The target was a carrier domain-containing protein from Alphaproteobacteria.

Target sequence: MVGDGIDVETAVRGVLGDVLGLGDARTAALEPGTPLFGAMPELDSMAVAGLLTELEDRLGIIIDDDEVDGELLESFGALVAFAKAKVAKAA

Starting nanobody binder, numbered sequentially along its chain: QLQLVESGGGLVQAGGSLRLSCTASGSVAAMGWFRQGPGKEREFVAVIFVSSGGTYYVDSVKGRFTISRDNAKNTLYLQMNSLKSEDTAVYYCAALGRYGGRLEAYWGKGTRVTVSS

Predicted complex (target, then binder):
Amino acid sequence: MVGDGIDVETAVRGVLGDVLGLGDARTAALEPGTPLFGAMPELDSMAVAGLLTELEDRLGIIIDDDEVDGELLESFGALVAFAKAKVAKAA
Amino acid sequence: QLQLVESGGGLVQAGGSLRLSCTASGSVAAMGWFRQGPGKEREFVAVIFVSSGGTYYVDSVKGRFTISRDNAKNTLYLQMNSLKSEDTAVYYCAALGRYGGRLEAYWGKGTRVTVSS
Repeated sequence: MVGDGIDVETAVRGVLGDVLGLGDARTAALEPGTPLFGAMPELDSMAVAGLLTELEDRLGIIIDDDEVDGELLESFGALVAFAKAKVAKAA
Repeated sequence: QLQLVESGGGLVQAGGSLRLSCTASGSVAAMGWFRQGPGKEREFVAVIFVSSGGTYYVDSVKGRFTISRDNAKNTLYLQMNSLKSEDTAVYYCAALGRYGGRLEAYWGKGTRVTVSS
């Protein structure tokens, strides 16, 4: 269970850093207001597939097709909030 | 398995228009267009998210290209206006779907667009 030893924000941060190849400094600098989709050239619609798949794997969640939207990827905070909600429902 | 079938490519003069189509064989979460010009890597062009209808474009095509979808026909369109020589590329339809038990990207075989002066 992801929630036992790791907070969801830390997991989401790690997924973003790994999938997008951000490096340690950029990964650590992510803040709730940090814009993502449309603002980061590394995060195009191809990278979205990899990102969502990795979130599913690391958090043990399923992201429904109707939840796949540019708005959940607007900012780091939006993505963390989405992930927290999904993890809470899977528990 | 998801199949994506593109059409609408061809030869067009600069300043002209083309409309690309892509039909998906099953349900998808998002559909979009990528392109690969001569000697270049494949690049993102546009995407539409099925549930919200939200659309996103690369800056170089904003105002010239319009992505849309006919949900009943499961068909994606790209209306390309004011075409320039730098738009010459093979255009690929792409979709996000869950056909291998995971959310993955699926690709069409591409349709060639050539813009001549």

All structures and binding effects described here came from computed predictions, not from measurements.

## Candidate 1: position 49

The binder's phenylalanine 49, which lay against the target's Phe37, Val68, Asp69 and Gly70, was mutated to tryptophan. As a result, predicted affinity increased. Trp49 kept those partners and also reached the target's Ser45 and Val48, suggesting that its larger ring filled this partly nonpolar patch better. The binder's Tyr56 shifted from target Gly70 to Gly38, and its Ala94 met target Met46. The mutation was carried forward.

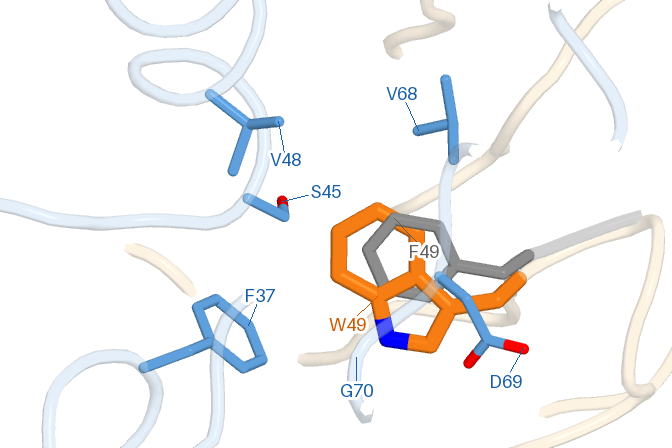
Phenylalanine 49 (gray) to tryptophan (orange), with target residues in blue, including Phe37, Val48 and Val68. The close-ups each come from a single predicted structure, whose polar contacts are dashed; the text goes by what most predictions agree on, which may be fewer bonds.

## Candidate 2: positions 94 and 104

This candidate paired alanine 94 to tyrosine with glutamate 104 to aspartate. Ala94 had rested on the target's Met46, while Glu104 had only grazed target Ala49. The computed verdict was greatly reduced binding, and both mutations were dropped. No reliable bound arrangement emerged. Tyrosine may have been too bulky beside Met46, but neither change was tested alone.

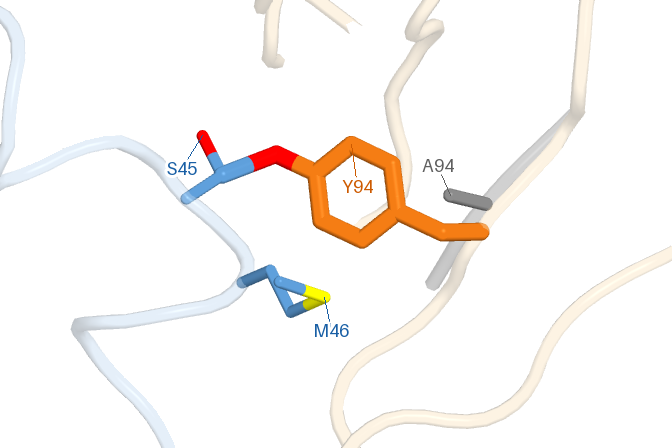
Alanine 94 to tyrosine, beside the target's Ser45 and Met46.

## Candidate 3: positions 28 and 47

Valine 28 was changed to threonine and valine 47 to histidine. Val28 had no lasting target contact, whereas Val47 touched the target's Phe37 and Ser45. Given these mutations, the binder was expected to bind better, and both were kept.

Thr28 made no lasting contact either, and His47 retained valine's partners, perhaps suiting an aromatic ring and a hydroxyl with its own polar ring. Binder Trp49 reached target Leu73, and binder Ser52 gained a backbone hydrogen bond with target Asp69, although binder Ser51 and Tyr56 each lost a hydrogen bond.

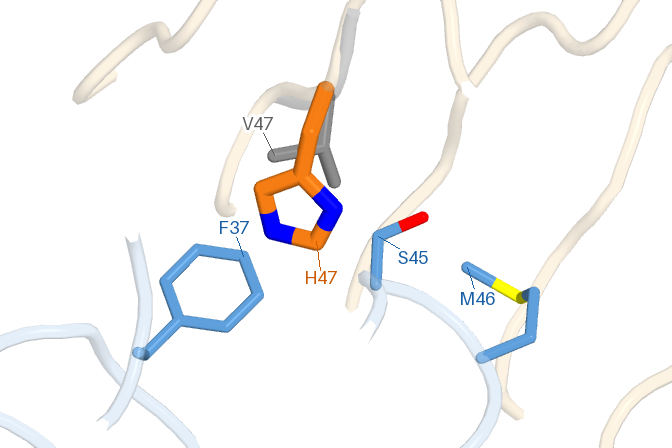
Valine 47 to histidine, with the target's Phe37, Ser45 and Met46.

## Candidate 4: position 96

The mutation of leucine 96 to threonine replaced a side chain nestled against the target's Met46, Val48 and Ala49. Judged against the best design so far, it left predicted binding about the same and was not adopted. Thr96 touched only Ala49, and binder Ser52 lost its backbone hydrogen bond with target Asp69. The contacts did not explain why these losses were tolerated.

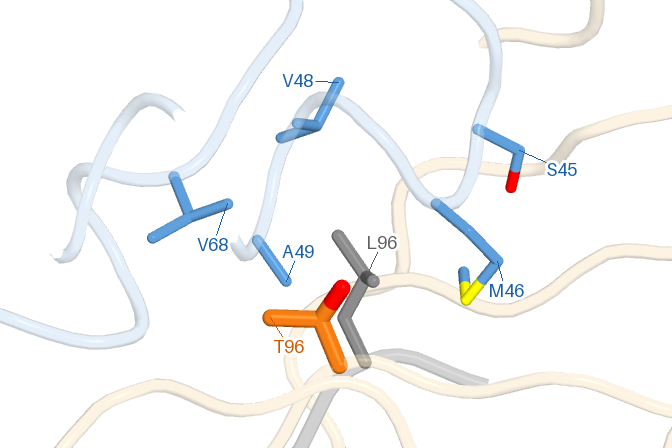
Leucine 96 to threonine, near the target's Met46, Val48 and Ala49.

## Candidate 5: position 98

Next came arginine 98 to tyrosine. Arg98 had formed salt bridges with the target's Glu56 and Asp65 and a hydrogen bond to the backbone of target Ile63. In this binder, the mutation reduced predicted binding and was discarded. Tyr98 preserved the hydrogen bond and lay against target Asp64 and Asp65, but a neutral ring was probably a poor substitute for a positive charge among these acidic residues.

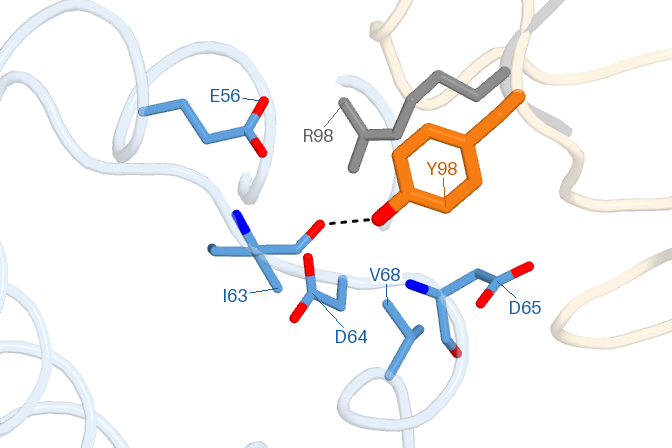
Arginine 98 to tyrosine, among the target's Glu56, Ile63, Asp64 and Asp65.

## Candidate 6: positions 29 and 47

Alanine 29 was mutated to lysine, and histidine 47 back to valine. Ala29 had touched target Val68, and His47 target Phe37 and Ser45. This variant showed a large loss of predicted affinity and was set aside. Lys29 added a salt bridge to target Asp65 and Val47 kept histidine's partners, so the contacts offered little explanation beyond binder Phe44 leaving target Ser45. An extra salt bridge did not guarantee a better design.

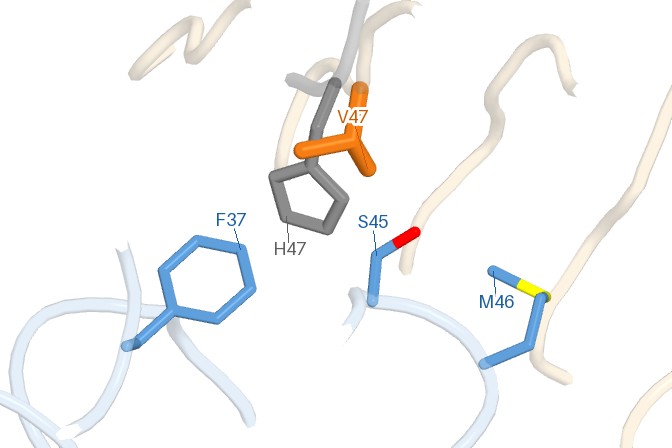
Histidine 47 to valine, with the target's Phe37, Ser45 and Met46.

## Candidate 7: positions 49 and 96

Tryptophan 49 to arginine was combined with leucine 96 to tryptophan. Trp49 had covered the target's Phe37, Val48, Val68, Asp69, Gly70 and Leu73, and Leu96 its Met46, Val48 and Ala49. As a result of the pair, modelled affinity decreased, and neither was kept.

The binder sat differently on the target, with Arg49 forming a salt bridge to target Glu56 and Trp96 lying along target Met46, Ala47, Ala49 and Gly50. These contacts apparently did not compensate for giving up the aromatic packing at position 49.

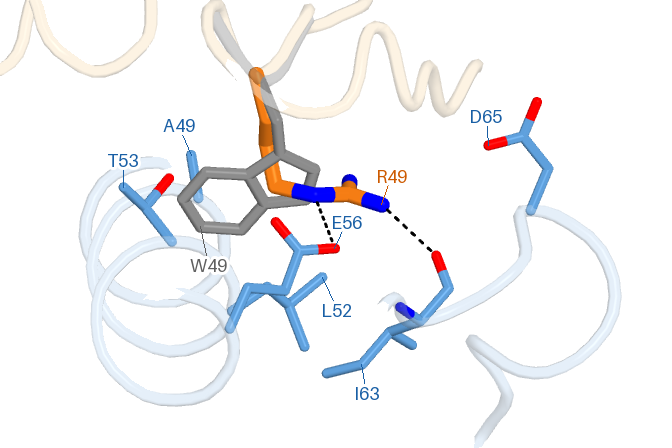
Tryptophan 49 to arginine, with the old binder laid onto the new pose near the target's Leu52, Thr53, Glu56 and Ile63.

## Candidate 8: positions 56 and 104

The mutations were tyrosine 56 to leucine and glutamate 104 to proline. Tyr56 had leaned on target Phe37, and Glu104 had brushed target Ala49. The predicted verdict was much weaker binding, so the pair was dropped. The binder could not be placed with confidence. Losing an aromatic partner for Phe37 or constraining the loop with proline could each have contributed.

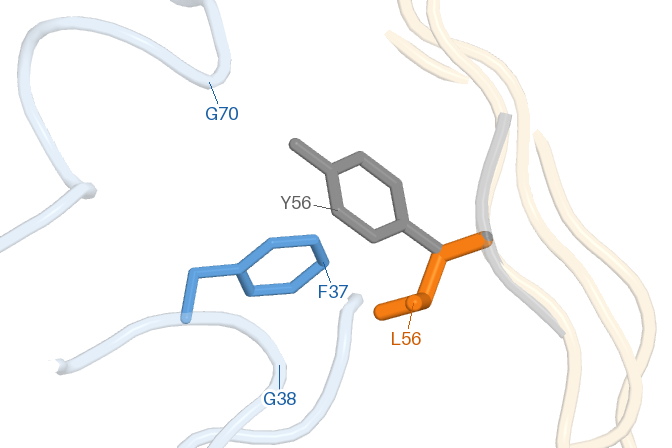
Tyrosine 56 to leucine, overlaid on the earlier pose beside the target's Phe37, Gly38 and Gly70.

## Candidate 9: position 49

Tryptophan 49, which spanned the target patch around Phe37, Val48 and Val68, was changed to methionine. With this mutation, the binder was expected to bind far worse, and Trp49 stayed. No dependable complex was obtained. Methionine is nonpolar but slender and flexible, which suggested that the patch needed a broad, rigid ring as well as hydrophobicity.

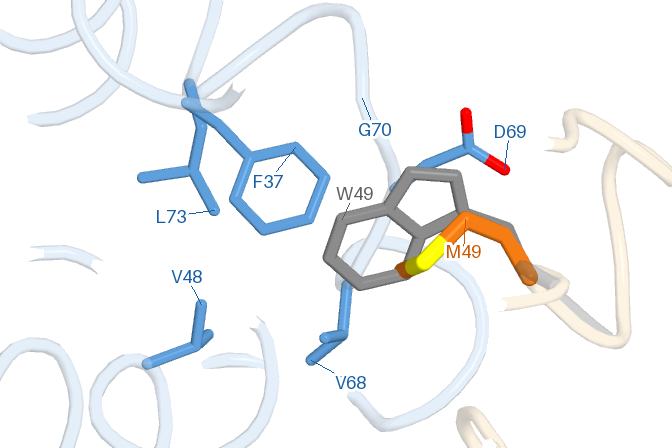
Tryptophan 49 to methionine, overlaid on the earlier pose among the target's Phe37, Val48, Val68 and Leu73.

## Candidate 10: positions 49 and 102

This candidate took tryptophan 49 to phenylalanine and arginine 102 to glutamate. Trp49 had occupied the patch containing target Val48, and Arg102 had formed a salt bridge with target Asp57. Compared with the best design so far, predicted binding was greatly diminished, and both mutations were rejected. Phe49 no longer reached Val48, while Glu102 put a negative charge near Asp57. Poorer packing and repulsion may both have played a part.

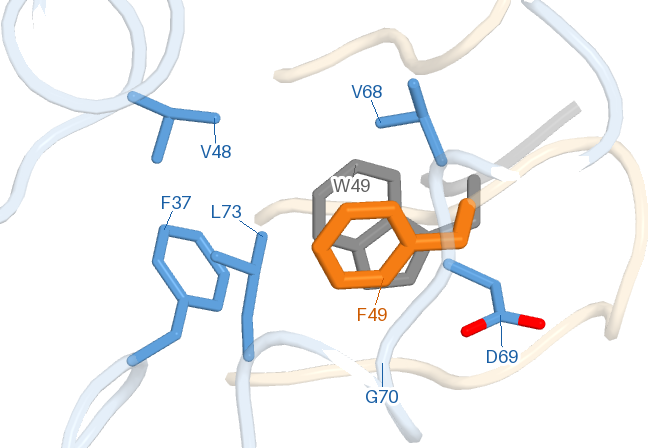
Tryptophan 49 to phenylalanine, with the target's Phe37, Val48, Val68 and Leu73.

## Candidate 11: positions 47 and 56

Histidine 47 was mutated to isoleucine and tyrosine 56 to valine. Both old rings had touched the target's Phe37, and His47 also its Ser45. In this binder, the pair sharply reduced predicted binding and was not retained. The placement on the target was uncertain, so new contacts could not be read. Removing both rings plausibly left Phe37 poorly covered.

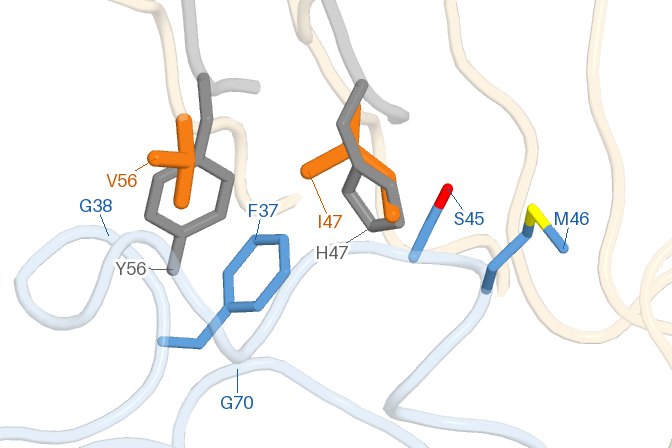
Histidine 47 to isoleucine and tyrosine 56 to valine, around the target's Phe37, Gly38 and Ser45.

## Candidate 12: positions 47 and 96

Histidine 47 to tyrosine came with leucine 96 to isoleucine. His47 had met target Phe37 and Ser45, and Leu96 target Met46, Val48 and Ala49. The variant registered a loss of predicted affinity and was discarded. Tyr47 kept the same partners, but Ile96 lost Met46. Since threonine had shed that contact without evident cost, the bulkier ring at position 47 was a reasonable, though unproven, suspect.

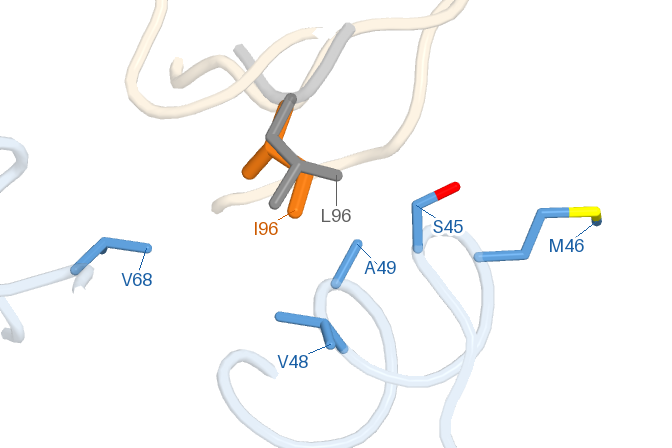
Leucine 96 to isoleucine, near the target's Met46, Val48 and Ala49.

## Candidate 13: position 102

Arginine 102, the salt bridge partner of target Asp57, was changed to lysine. After this mutation, predicted affinity roughly held, and Arg102 remained in the design. Lys102 rested against target Thr53 without bridging to Asp57, so a positive charge in the neighborhood may have been enough.

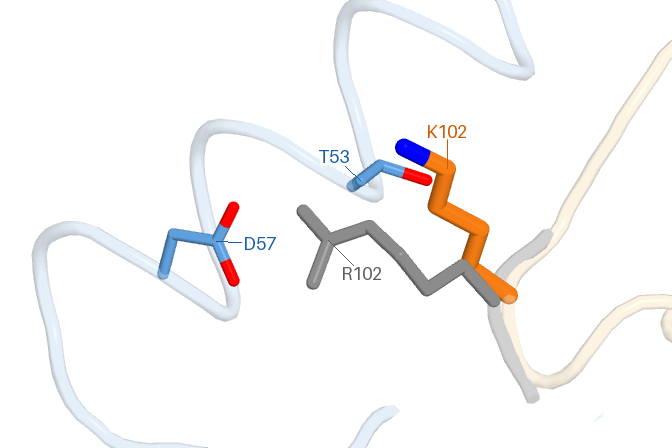
Arginine 102 to lysine, beside the target's Thr53 and Asp57.

## Candidate 14: positions 29 and 104

Alanine 29 was mutated to proline and glutamate 104 to threonine. Ala29 had touched target Val68, while Glu104 had scarcely reached target Ala49. The computed verdict was improved binding, and both mutations were carried forward. The contacts were unchanged and did not explain the gain. Proline may have stiffened its loop, or removing a negative charge may have helped against this acidic target.

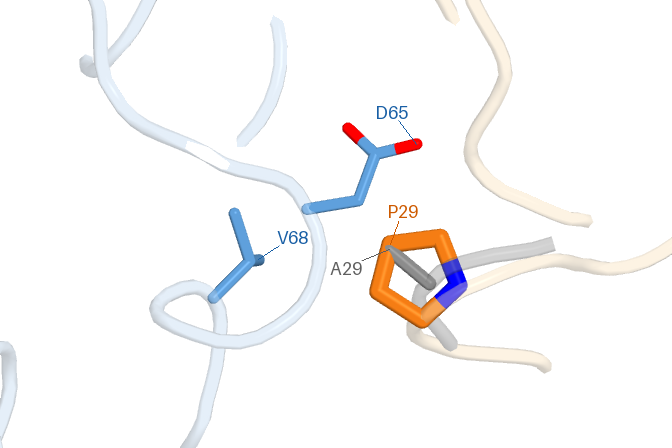
Alanine 29 to proline, beside the target's Asp65 and Val68.

## Candidate 15: positions 49 and 104

Tryptophan 49 to phenylalanine and threonine 104 to glutamate restored two starting residues. Trp49 had reached across the target patch to Val48, and Thr104 had grazed target Ala49. Given both reversions, the binder was expected to bind worse, so neither was adopted. Glu104 remained marginal, Phe49 missed Val48, and binder Ser52 lost its backbone hydrogen bond with target Asp69, pointing to a looser fit around the smaller ring.

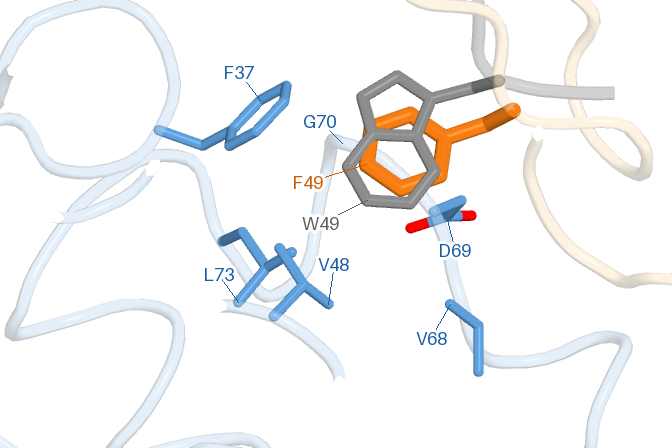
Tryptophan 49 to phenylalanine, among the target's Phe37, Val48, Asp69 and Gly70.

## Candidate 16: position 49

Tryptophan 49 was then changed to phenylalanine alone, in the same patch around target Phe37, Val48 and Val68. Judged against the best design so far, this conferred much weaker predicted binding, and Trp49 stayed. Phe49 again missed Val48, and the binder's Phe34, Phe44 and Ser52 also lost contacts, suggesting that tryptophan helped seat the wider interface. The milder loss when Glu104 was also restored went unexplained, and cautioned against crediting Thr104 for the earlier gain.

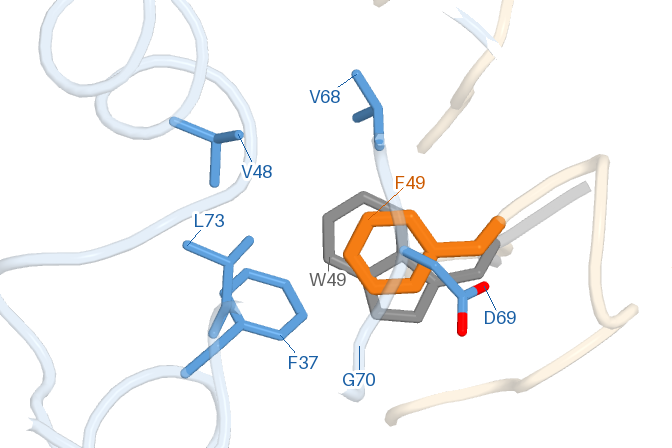
Tryptophan 49 to phenylalanine, facing the target's Phe37, Val48, Val68 and Asp69.

## Candidate 17: positions 103 and 104

Leucine 103 to lysine was paired with threonine 104 to tyrosine. Leu103 had lain against the target's Ala49 and Leu52 and made a backbone hydrogen bond with target Thr53, while Thr104 had only skimmed Ala49. In this binder, the mutations greatly reduced predicted binding and were dropped. No convincing bound position was found. A charge on the nonpolar face of the target helix was a plausible cause, though tyrosine's bulk could also have mattered.

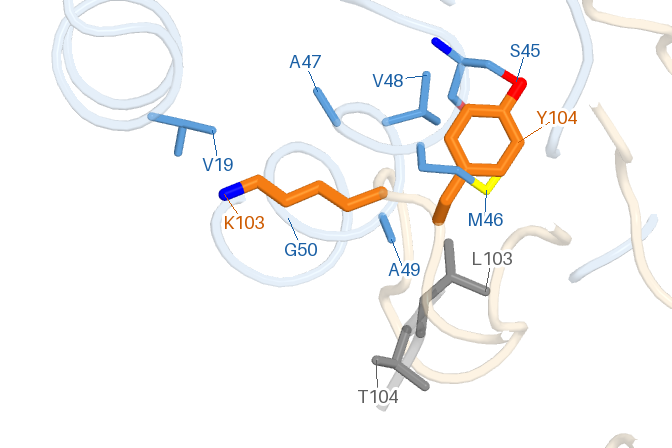
Leucine 103 to lysine and threonine 104 to tyrosine, overlaid on the earlier pose near the target's Met46, Ala49 and Gly50.

## Candidate 18: positions 49 and 102

Tryptophan 49 to phenylalanine was joined by arginine 102 to histidine. Trp49 had covered the patch containing target Val48, and Arg102 had touched target Thr53 and paired with target Asp57. This variant gave a large predicted affinity loss and was rejected. Phe49 fell short of Val48, and His102 kept only Thr53. Phenylalanine alone had already been very costly, so histidine's share could not be judged.

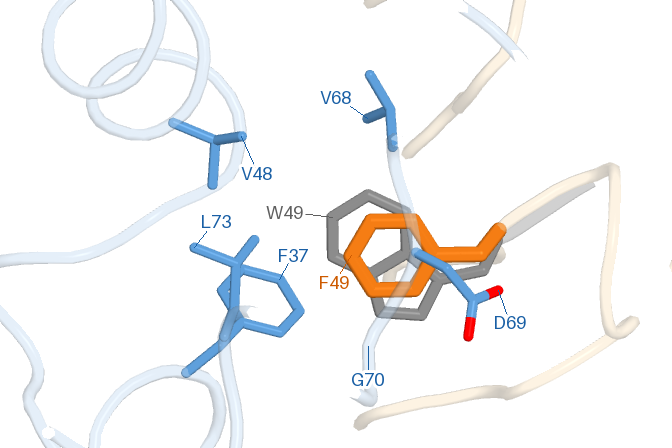
Tryptophan 49 to phenylalanine, beside the target's Phe37, Val48, Gly70 and Leu73.

## Candidate 19: positions 98 and 102

Arginine 98 was mutated to phenylalanine and arginine 102 to isoleucine. Arg98 had formed salt bridges with target Glu56 and Asp65, and Arg102 with target Asp57. As a result of these mutations, predicted affinity fell steeply, and neither was kept. Phe98 lay against Asp65, Ile102 hardly reached target Thr53, and binder Leu103 lost its backbone hydrogen bond to that threonine. Two nonpolar side chains probably left this acidic surface without suitable partners.

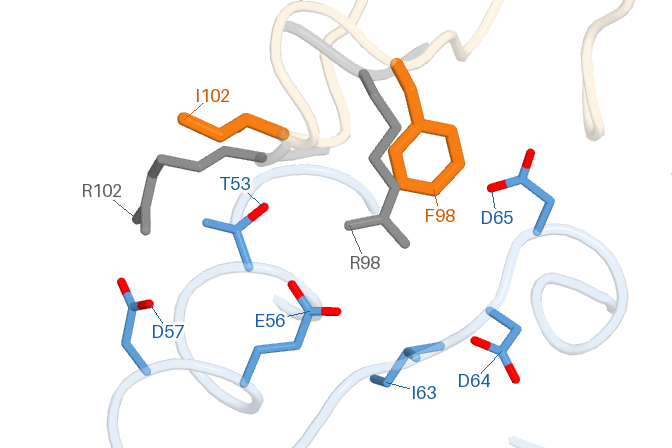
Arginine 98 to phenylalanine and arginine 102 to isoleucine, with the target's Thr53, Glu56, Asp57 and Asp65.

## The best design and its lessons

Candidate 14 was the best overall, with a confidently modelled interface and far better predicted binding than the start. It carried valine 28 to threonine, alanine 29 to proline, valine 47 to histidine, phenylalanine 49 to tryptophan and glutamate 104 to threonine.

Final sequence: QLQLVESGGGLVQAGGSLRLSCTASGSTPAMGWFRQGPGKEREFVAHIWVSSGGTYYVDSVKGRFTISRDNAKNTLYLQMNSLKSEDTAVYYCAALGRYGGRLTAYWGKGTRVTVSS

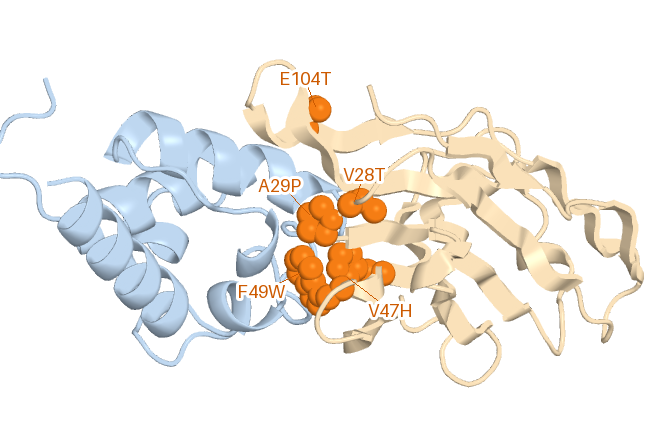
The whole final complex, with the target in pale blue, the binder in pale orange and side chains that differ from the start as orange spheres.

The predictions most clearly favored tryptophan at binder position 49, spanning the target's Phe37, Val48, Leu73 and the loop from Val68 to Gly70. Beside it, they favored designs with His47 and Tyr56 against target Phe37, with His47 also hydrogen bonding to target Ser45, although neither position was varied alone. Pro29 and Thr104 likewise earned their places only as a pair.

Along the target helix, the binder's Phe34, Ala94, Leu96, Ala105 and Trp107 surrounded Met46 with nonpolar side chains, and its Leu103 covered target Ala49 and Leu52. Position 96 tolerated threonine. At the acidic edge, the predictions favored arginine at binder position 98, facing target Glu56 and Asp65, and accepted arginine or lysine at 102, near target Asp57.

The predictions argued against shrinking Trp49 or replacing Arg98 with a neutral ring. More tentatively, because the evidence came from paired mutations, they disfavored bulk at binder position 94, a charge at 103, an acidic residue at 102 and the removal of the rings around the target's Phe37.